Researcher: The target is a DUF2635 domain-containing protein from Desulfovibrionales, and the starting binder is a nanobody.

Target sequence: MAQNTLYLKPAKGRVVRDPRDGKALPEHGKPVLATSYWTRRLRDGDVEKTTAQAVKKAEDALAKIAKEE

Starting nanobody sequence: QVQLQESGGGLVQPGGSLRLSCAASGSTSSTNAMGWYRQTPGNQRELVATILSDERKVYADSLKGRFTISRENAENTVYLQMNSLKPEDTAIYYCKYYSISEEGEITPYWGQGTQVTVSS

Computed backbone of the complex, before any changes:
Amino acid sequence: MAQNTLYLKPAKGRVVRDPRDGKALPEHGKPVLATSYWTRRLRDGDVEKTTAQAVKKAEDALAKIAKEE
Amino acid sequence: QVQLQESGGGLVQPGGSLRLSCAASGSTSSTNAMGWYRQTPGNQRELVATILSDERKVYADSLKGRFTISRENAENTVYLQMNSLKPEDTAIYYCKYYSISEEGEITPYWGQGTQVTVSS
Repeated sequence: MAQNTLYLKPAKGRVVRDPRDGKALPEHGKPVLATSYWTRRLRDGDVEKTTAQAVKKAEDALAKIAKEE
Repeated sequence: QVQLQESGGGLVQPGGSLRLSCAASGSTSSTNAMGWYRQTPGNQRELVATILSDERKVYADSLKGRFTISRENAENTVYLQMNSLKPEDTAIYYCKYYSISEEGEITPYWGQGTQVTVSS
């Protein structure tokens, strides 16, 4: 079973919605399936590649800010 | 280095409204949080509201329903809508910006503050 996961974030100043749930891609990125939709967004410069590690670090930092408030 | 510019403070009568703005410029990060704190003389700064770059919001419990935080994605600008203002809301309001590095390191920056005075 092939698993084609990309970690994508919006290019700065862009709002890019995930067609699966209708929500905007978080600024720090999230995992998505490597579909033709996301491949086109990459080619067109609407999104950028990132990594699982970078996404986790961003989510951990945001959670820390949200909890320590 | 991040620079913060607050605006929108001033003198207002009880029951009135004000909208504070804070614009961040310089070496901003895409993962960040912005918010507002306030301080009265002799007291520590206290949270008013924080909005995360993924748009989650945190408010001080005592201010729920009267204050609304929002942000403008394209300009690194945060707003605080303050309604039904009371004399006890009189304070210096500080913008705070949390820069989050790719390593997950959080660095806070503070604005210079804007005075809000609620008085007859």

Both chains are numbered sequentially as shown, not by an antibody scheme. The complexes and the effects of edits on binding are all computed, with nothing measured. The starting nanobody is the first reference. L52 in CDR2 rests against target L62 and I65; what does L52->Y do?

Modeller: It ranks worse than the reference, so L52 stays. The leucine fills a greasy spot between two target side chains, while the tyrosine isn't placed reliably enough to read any contacts. Perhaps the larger, partly polar ring suits that spot less well.

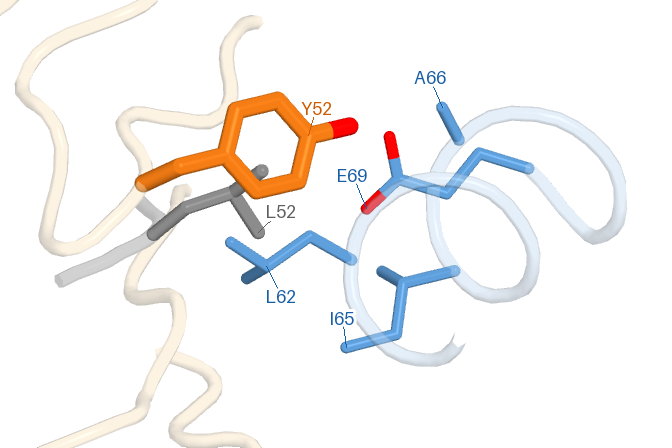
L52->Y, with the old side chain in gray, the new one in orange and target residues L62, I65, A66 and E69 in blue. Only one of the repeated predictions is pictured each time, with dashes for its possible hydrogen bonds; the text follows the consensus of the predictions, so the two can differ.

Researcher: The next candidate pairs V58->G in CDR2 with I106->R in CDR3. How does it rank?

Modeller: Far worse, and neither edit is kept. In the reference, V58 lies against target A66 and E69, and I106 against A61, K64 and I65. Neither replacement has a dependable modelled position. Glycine has no side chain to offer, and arginine brings positive charge close to target K64, so either edit could plausibly hurt. The pair can't show how the damage divides.

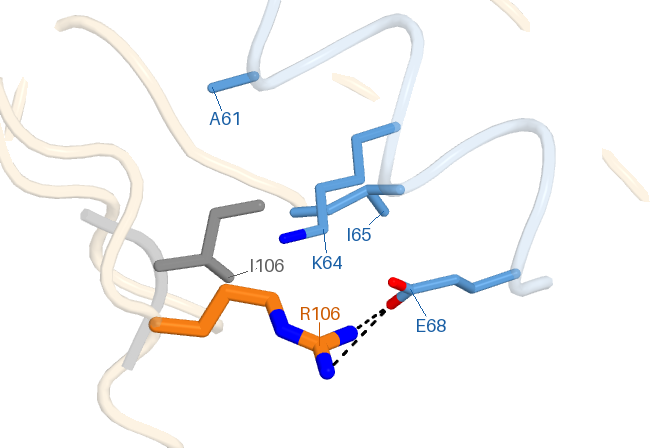
I106->R beside target residues A61, K64, I65 and E68.

Researcher: Staying in CDR3, I100 touches target A61, L62 and I65. What about I100->P?

Modeller: This edit is predicted to be strongly damaging, and the reference keeps I100. The isoleucine covers three greasy target residues at once. The proline's position is too uncertain to say what it touches, but its smaller side chain probably covers less of that surface.

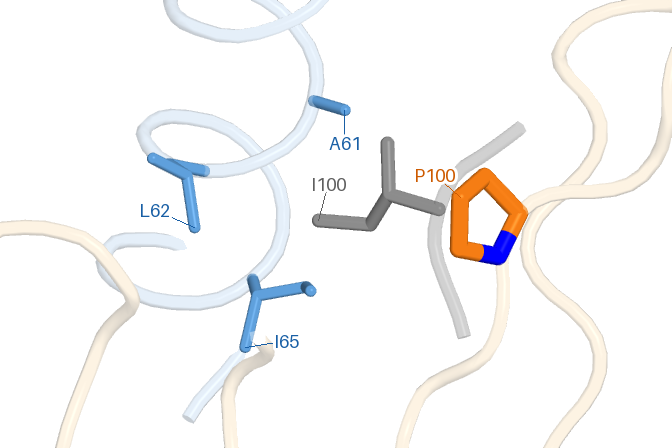
I100->P laid onto the earlier design's pose, near target residues A61, L62 and I65.

Researcher: T50 in CDR2 hydrogen-bonds to target E69. How does T50->K score?

Modeller: Far above the reference, which now carries K50. The threonine's bond to E69 goes. In its place, the lysine side chain hydrogen-bonds to the backbone of target I65 and E68, lies along I65 and forms a salt bridge with E68. There is a cost nearby: T31 loses A58, while Y37 and L47 lose their contacts with E69. The likely reason for the gain is charge, since a long, positive side chain suits the acidic end of the target.

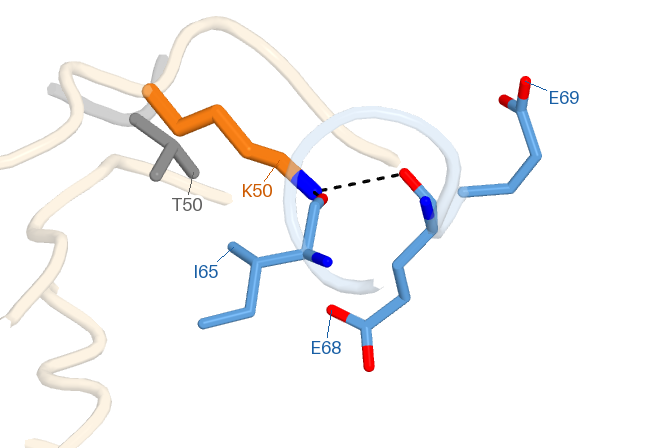
T50->K with target residues I65, E68 and E69.

Researcher: With K50 in place, the next candidate combines N32->L in CDR1 with E55->Y in CDR2. N32 only grazes target L62, and E55 has no lasting contact. What happens?

Modeller: The pair is predicted to be advantageous, so L32 and Y55 join K50 in the reference. L32 now lies against target A58, A61 and L62, and Y55 covers A24. The whole binder also settles differently: K50 gives up its salt bridge with E68 but touches A66, T28 gains a hydrogen bond to K12, and L47 meets E69 again. T31 loses L62, and A33 loses I65. Swapping a polar and an acidic side chain for greasier ones probably suits these surfaces, though the pair doesn't show which edit matters more.

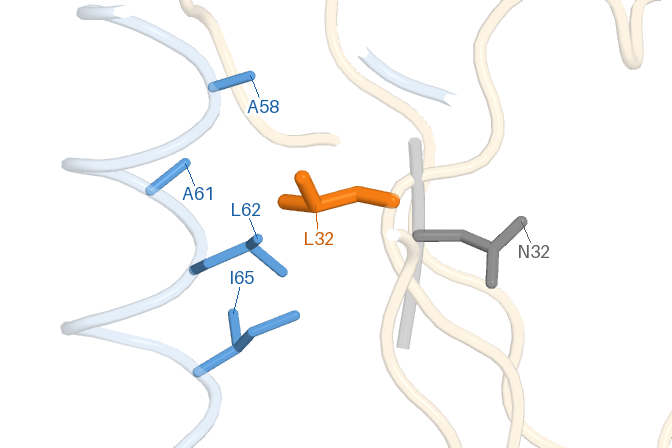
N32->L near target residues A58, A61, L62 and I65.

Researcher: R56, also in CDR2, has only a glancing contact with target L62. What does R56->I do?

Modeller: It ranks far worse, and R56 stays. The isoleucine makes no lasting contact, but so little was lost at position 56 itself that the direct contacts don't explain the size of the drop. The neighbours change more. S53 loses its backbone pairing with target E27 and its hydrogen bond to H28, and L47 leaves E69. New contacts from A33 to I65, Y55 to K23 and A74 to G13 evidently don't make up for this in the prediction.

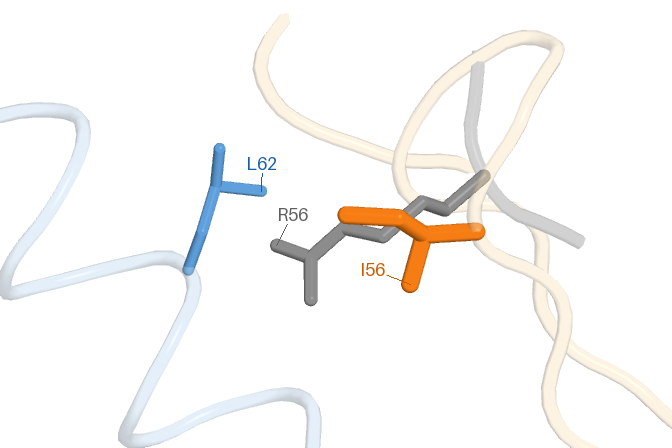
R56->I beside target residue L62.

Researcher: Y55 sits against target A24. What if it becomes methionine, Y55->M?

Modeller: The edit is predicted to be strongly damaging, and the tyrosine remains. Methionine is greasy too, yet it finds no lasting hold on the target. Contacts from T28 to K12, K50 to A66 and Y98 to E68 disappear as well. A reasonable inference is that this site favours the broad aromatic ring over a flexible chain.

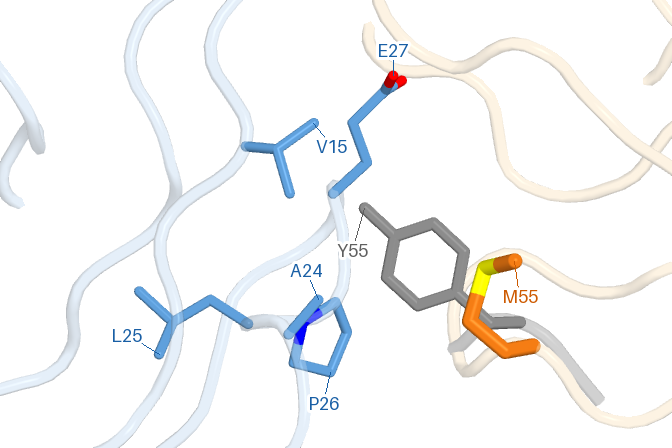
Y55->M with target residues V15, A24, L25, P26 and E27.

Researcher: And leucine at the same place, Y55->L?

Modeller: It also scores far below the reference, so Y55 holds. Leucine just brushes target A24, where the tyrosine rests firmly, and N73 loses its contact with G13. Again, a greasy side chain without the ring seems not to be enough.

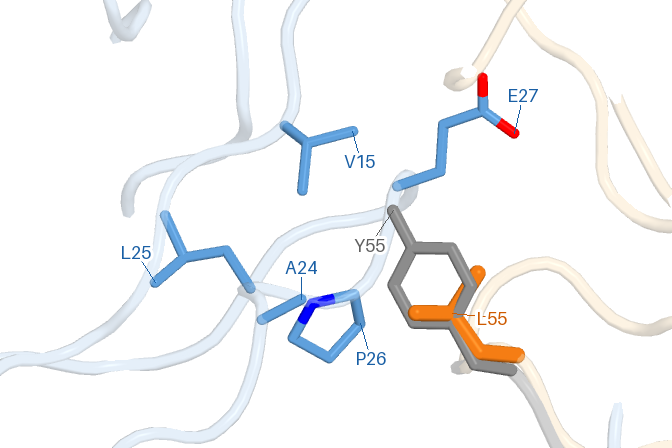
Y55->L with target residues V15, A24, L25, P26 and E27.

Researcher: The next candidate puts asparagine back in CDR1 with L32->N and adds G104->W in CDR3, where the glycine only skims target K57. How does it compare?

Modeller: Far worse, and neither edit is adopted. N32 merely grazes L62, giving up the leucine's contacts with A58, A61 and L62. W104 does find partners in A54, K57 and A58, but the binder moves. T31 reaches L62, A33 reaches I65 and Y37 hydrogen-bonds to the backbone of E69, while T28 loses K12, K50 loses A66 and S53 loses its backbone pairing with E27. The polar asparagine probably suits the greasy patch poorly, but the bulky tryptophan could be equally to blame.

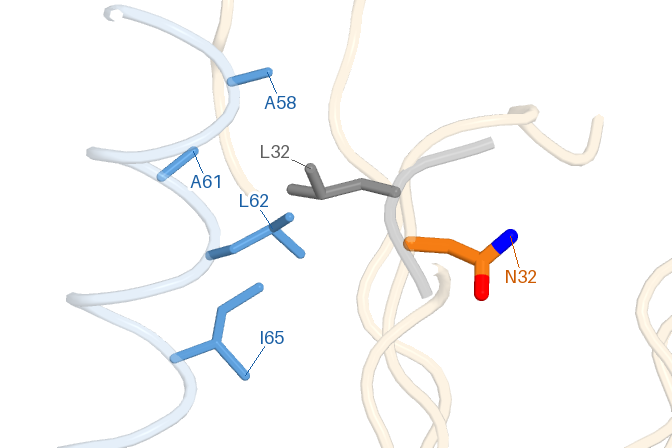
L32->N near target residues A58, A61, L62 and I65.

Researcher: What about a subtler change at that position, L32->I, combined with I106->T in CDR3?

Modeller: The pair is tolerated, ranking about level with the reference, which stays unchanged. I32 touches target A58, L62 and I65, much as the leucine touches A58, A61 and L62. T106 only lightly meets A61 and I65, where I106 rests properly. T28 and K50 also lose their contacts with K12 and A66. Isoleucine is as greasy as leucine, which may be why the patch accepts it; whether it offsets a cost from the threonine can't be told.

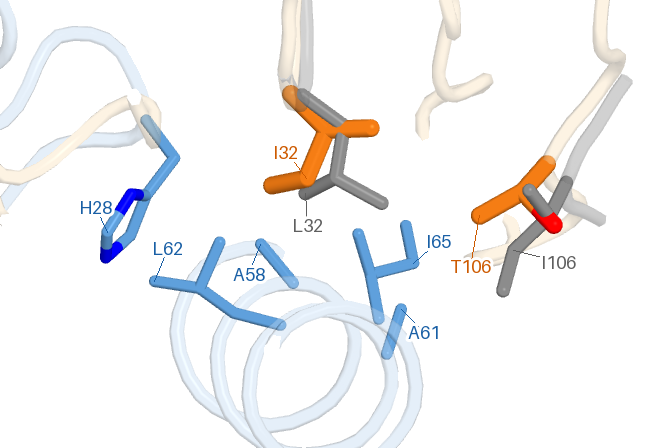
L32->I and I106->T with target residues H28, A58, A61, L62 and I65.

Researcher: M34 in CDR1 has no lasting contact with the target. What does M34->R bring?

Modeller: It ranks better, and R34 joins K50, L32 and Y55 in the reference. The arginine forms a salt bridge with target E27, a natural match of opposite charges where the methionine offered nothing. Around it, the side chain of Y55 hydrogen-bonds to the backbone of L25, I100 touches K57, and the backbone of E102 hydrogen-bonds to K57. In exchange, T28 loses K12, and L32 lets go of A61 and L62.

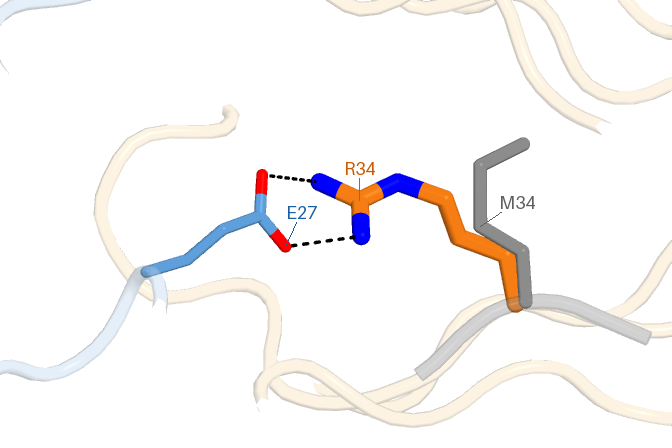
M34->R beside target residue E27.

Researcher: E102 in CDR3 now meets target K57 through its backbone. How does E102->D fare?

Modeller: No real difference: the edit is tolerated, and E102 stays. Aspartate keeps the same hydrogen bond to K57, because that bond comes from the binder's backbone. The side chain stays acidic and becomes only slightly shorter, which fits the flat result.

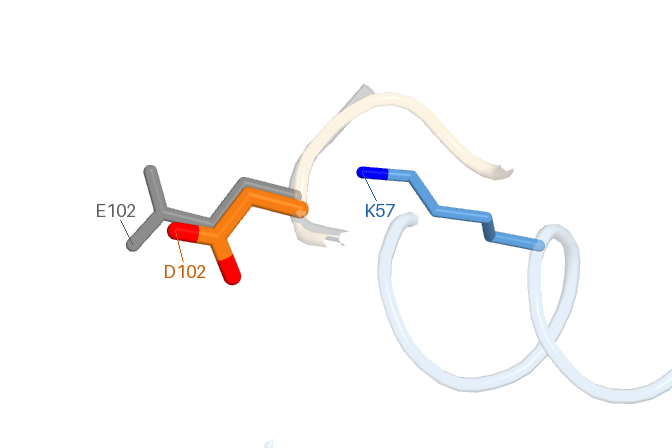
E102->D beside target residue K57.

Researcher: Take the charge away at position 34, with R34->A. What then?

Modeller: The candidate scores below the reference, so R34 is retained. Alanine is too small and uncharged to replace the salt bridge with target E27. Y55 and N73 both form hydrogen bonds to E27 instead, and A33 gains I65, but Y55 loses its bond to the backbone of L25 and L47 loses E69. Together with the methionine comparison, this supports the idea that a positive charge is useful here.

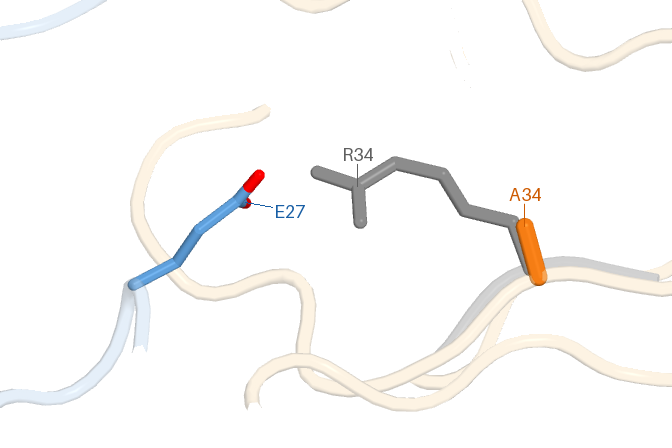
R34->A beside target residue E27.

Researcher: Back to R56, this time with an aromatic side chain: R56->Y?

Modeller: It is predicted to be strongly damaging, and the arginine stays. Unlike the isoleucine tried earlier, the tyrosine does gain a direct contact, with target A66. L32 also reaches L62, though it leaves I65; A33 reaches I65, and Y55 hydrogen-bonds to R17. Yet S53 again loses its backbone pairing with E27, and L47 again loses E69. Both R56 replacements share those losses, which may be part of the reason, though the contacts don't settle it.

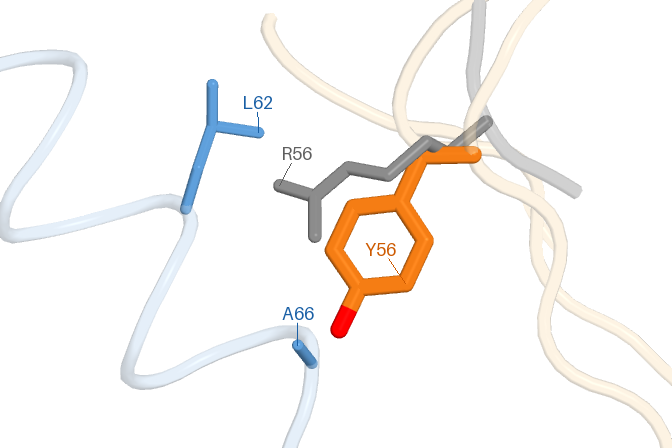
R56->Y with target residues L62 and A66.

Researcher: The next candidate carries two CDR2 edits, K50->T and Y55->E. Where does it land?

Modeller: Far below the reference, and both edits are dropped. T50 hydrogen-bonds to target E69 but loses the lysine's bonds to the backbone of I65 and E68. E55 has no lasting contact, where Y55 covered A24 and E27 and bonded to the backbone of L25. Y37 and Y98 pick up hydrogen bonds to E69 and A33 touches I65, while L52 leaves A66, D54 leaves P26 and Y37 no longer rests against E69. Glutamate also puts negative charge near target E27, a plausible handicap, but the shares of the two edits stay unknown.

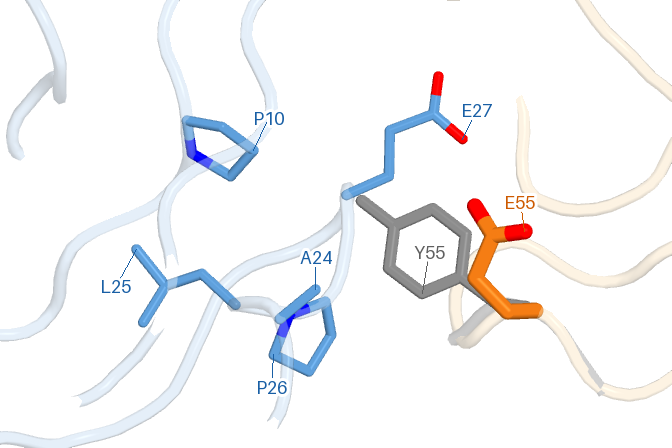
Y55->E with target residues P10, A24, L25, P26 and E27.

Researcher: S29 in CDR1 only brushes target K9. Does S29->A matter?

Modeller: It is tolerated, ranking level with the reference, and S29 remains. Alanine gives up that faint touch and gains nothing. With so little contact to begin with, a small change in polarity probably has little to act on.

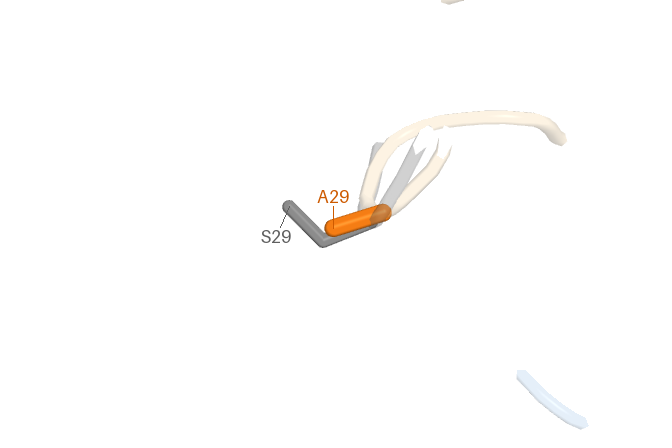
S29->A, with no target residue close enough to be drawn.

Researcher: L32 currently lies against target A58 and I65. What if it becomes acidic, L32->E?

Modeller: The edit is predicted to be damaging, and the leucine stays. Glutamate still meets A58 but loses I65, and L47 loses E69, while A33 gains I65. A charged side chain is likely a poor match for this greasy patch.

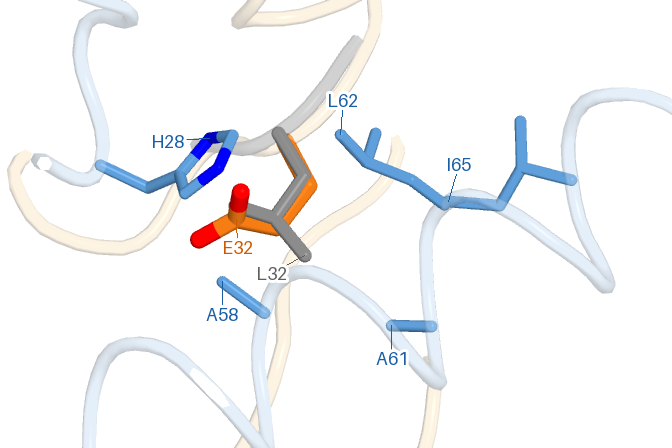
L32->E with target residues H28, A58, A61, L62 and I65.

Researcher: And K50->T on its own?

Modeller: It ranks worse, so K50 remains. T50 hydrogen-bonds to target E69 but gives up the lysine's bonds to the backbone of I65 and E68 and its contact with I65. Y37 and Y98 also hydrogen-bond to E69, and A33 meets I65, while L32 leaves I65, L52 leaves A66 and Y37 no longer rests against E69. This isolates the position: the shorter, neutral side chain appears to cost something by itself, even with those new bonds.

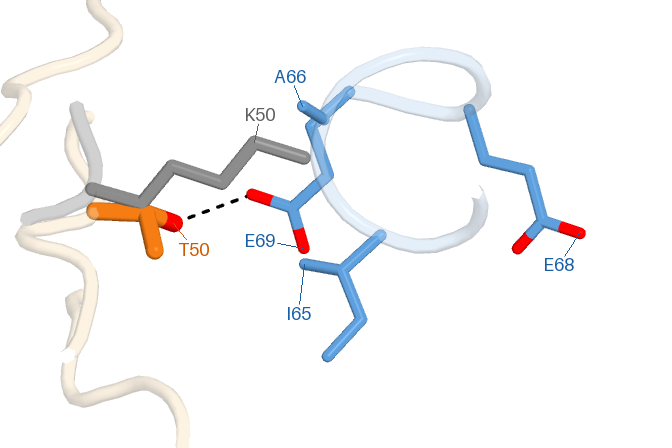
K50->T with target residues I65, A66, E68 and E69.

Researcher: One candidate reverses two earlier edits together, L32->N and Y55->E. How does it do?

Modeller: It scores far below the reference, so L32 and Y55 are kept. N32 only skims target L62, and E55 finds no lasting contact. R34 loses its salt bridge with E27, L47 leaves E69 and L52 leaves A66. A33 gains I65, and I100 gains L62 and I65. Restoring a polar and an acidic side chain where greasier ones sat probably weakens the modelled fit, though the pair can't divide the blame.

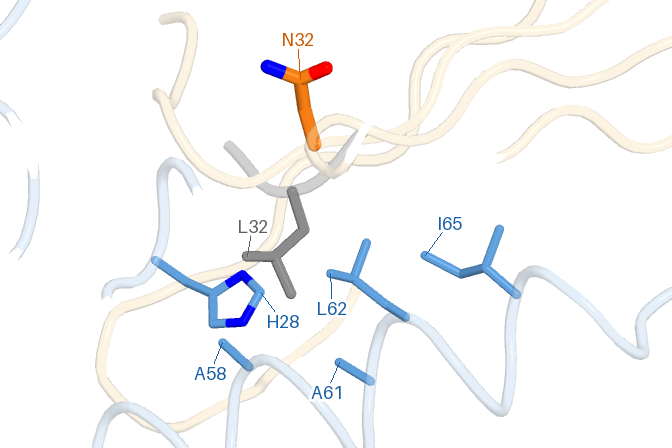
L32->N with target residues H28, A58, A61, L62 and I65.

Researcher: Which design ranks best overall?

Modeller: The reference carrying N32->L, M34->R, T50->K and E55->Y, which ranks far better than the starting nanobody.

Best design sequence: QVQLQESGGGLVQPGGSLRLSCAASGSTSSTLARGWYRQTPGNQRELVAKILSDYRKVYADSLKGRFTISRENAENTVYLQMNSLKPEDTAIYYCKYYSISEEGEITPYWGQGTQVTVSS

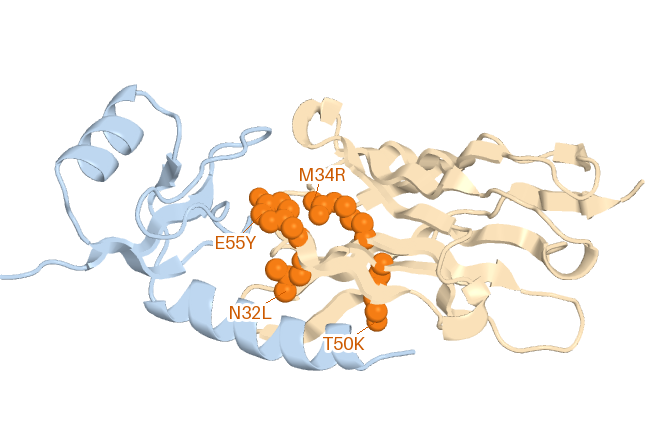
The whole complex, target in pale blue and binder in pale orange, with the side chains that differ from the start as orange spheres.

Researcher: What does this target want from a binder?

Modeller: The predictions favor greasy side chains facing the helical patch of A58, A61, L62 and I65, and positive ones facing its acidic residues. Position 32 favors leucine; glutamate there ranks worse, and isoleucine was tolerated alongside I106->T. Position 52 favors leucine over tyrosine, and position 100 isoleucine over proline. Position 106 is less clear: arginine failed only together with V58->G, and threonine was tolerated only together with L32->I.

For charge, lysine at 50 outranks threonine in both settings tried, and arginine at 34, paired with target E27, outranks methionine and alanine. Position 55 favors tyrosine against A24 and L25; methionine and leucine each rank far worse, and glutamate did so only in pairs. R56 is best left alone, even though its own contacts don't explain why. S29->A and E102->D change little, so those positions offer some freedom.

What to avoid, then, is acid or polarity against the greasy patch, loss of the positive charges at 34 and 50, and loss of the aromatic ring at 55. Whether any of these designs truly binds remains unknown.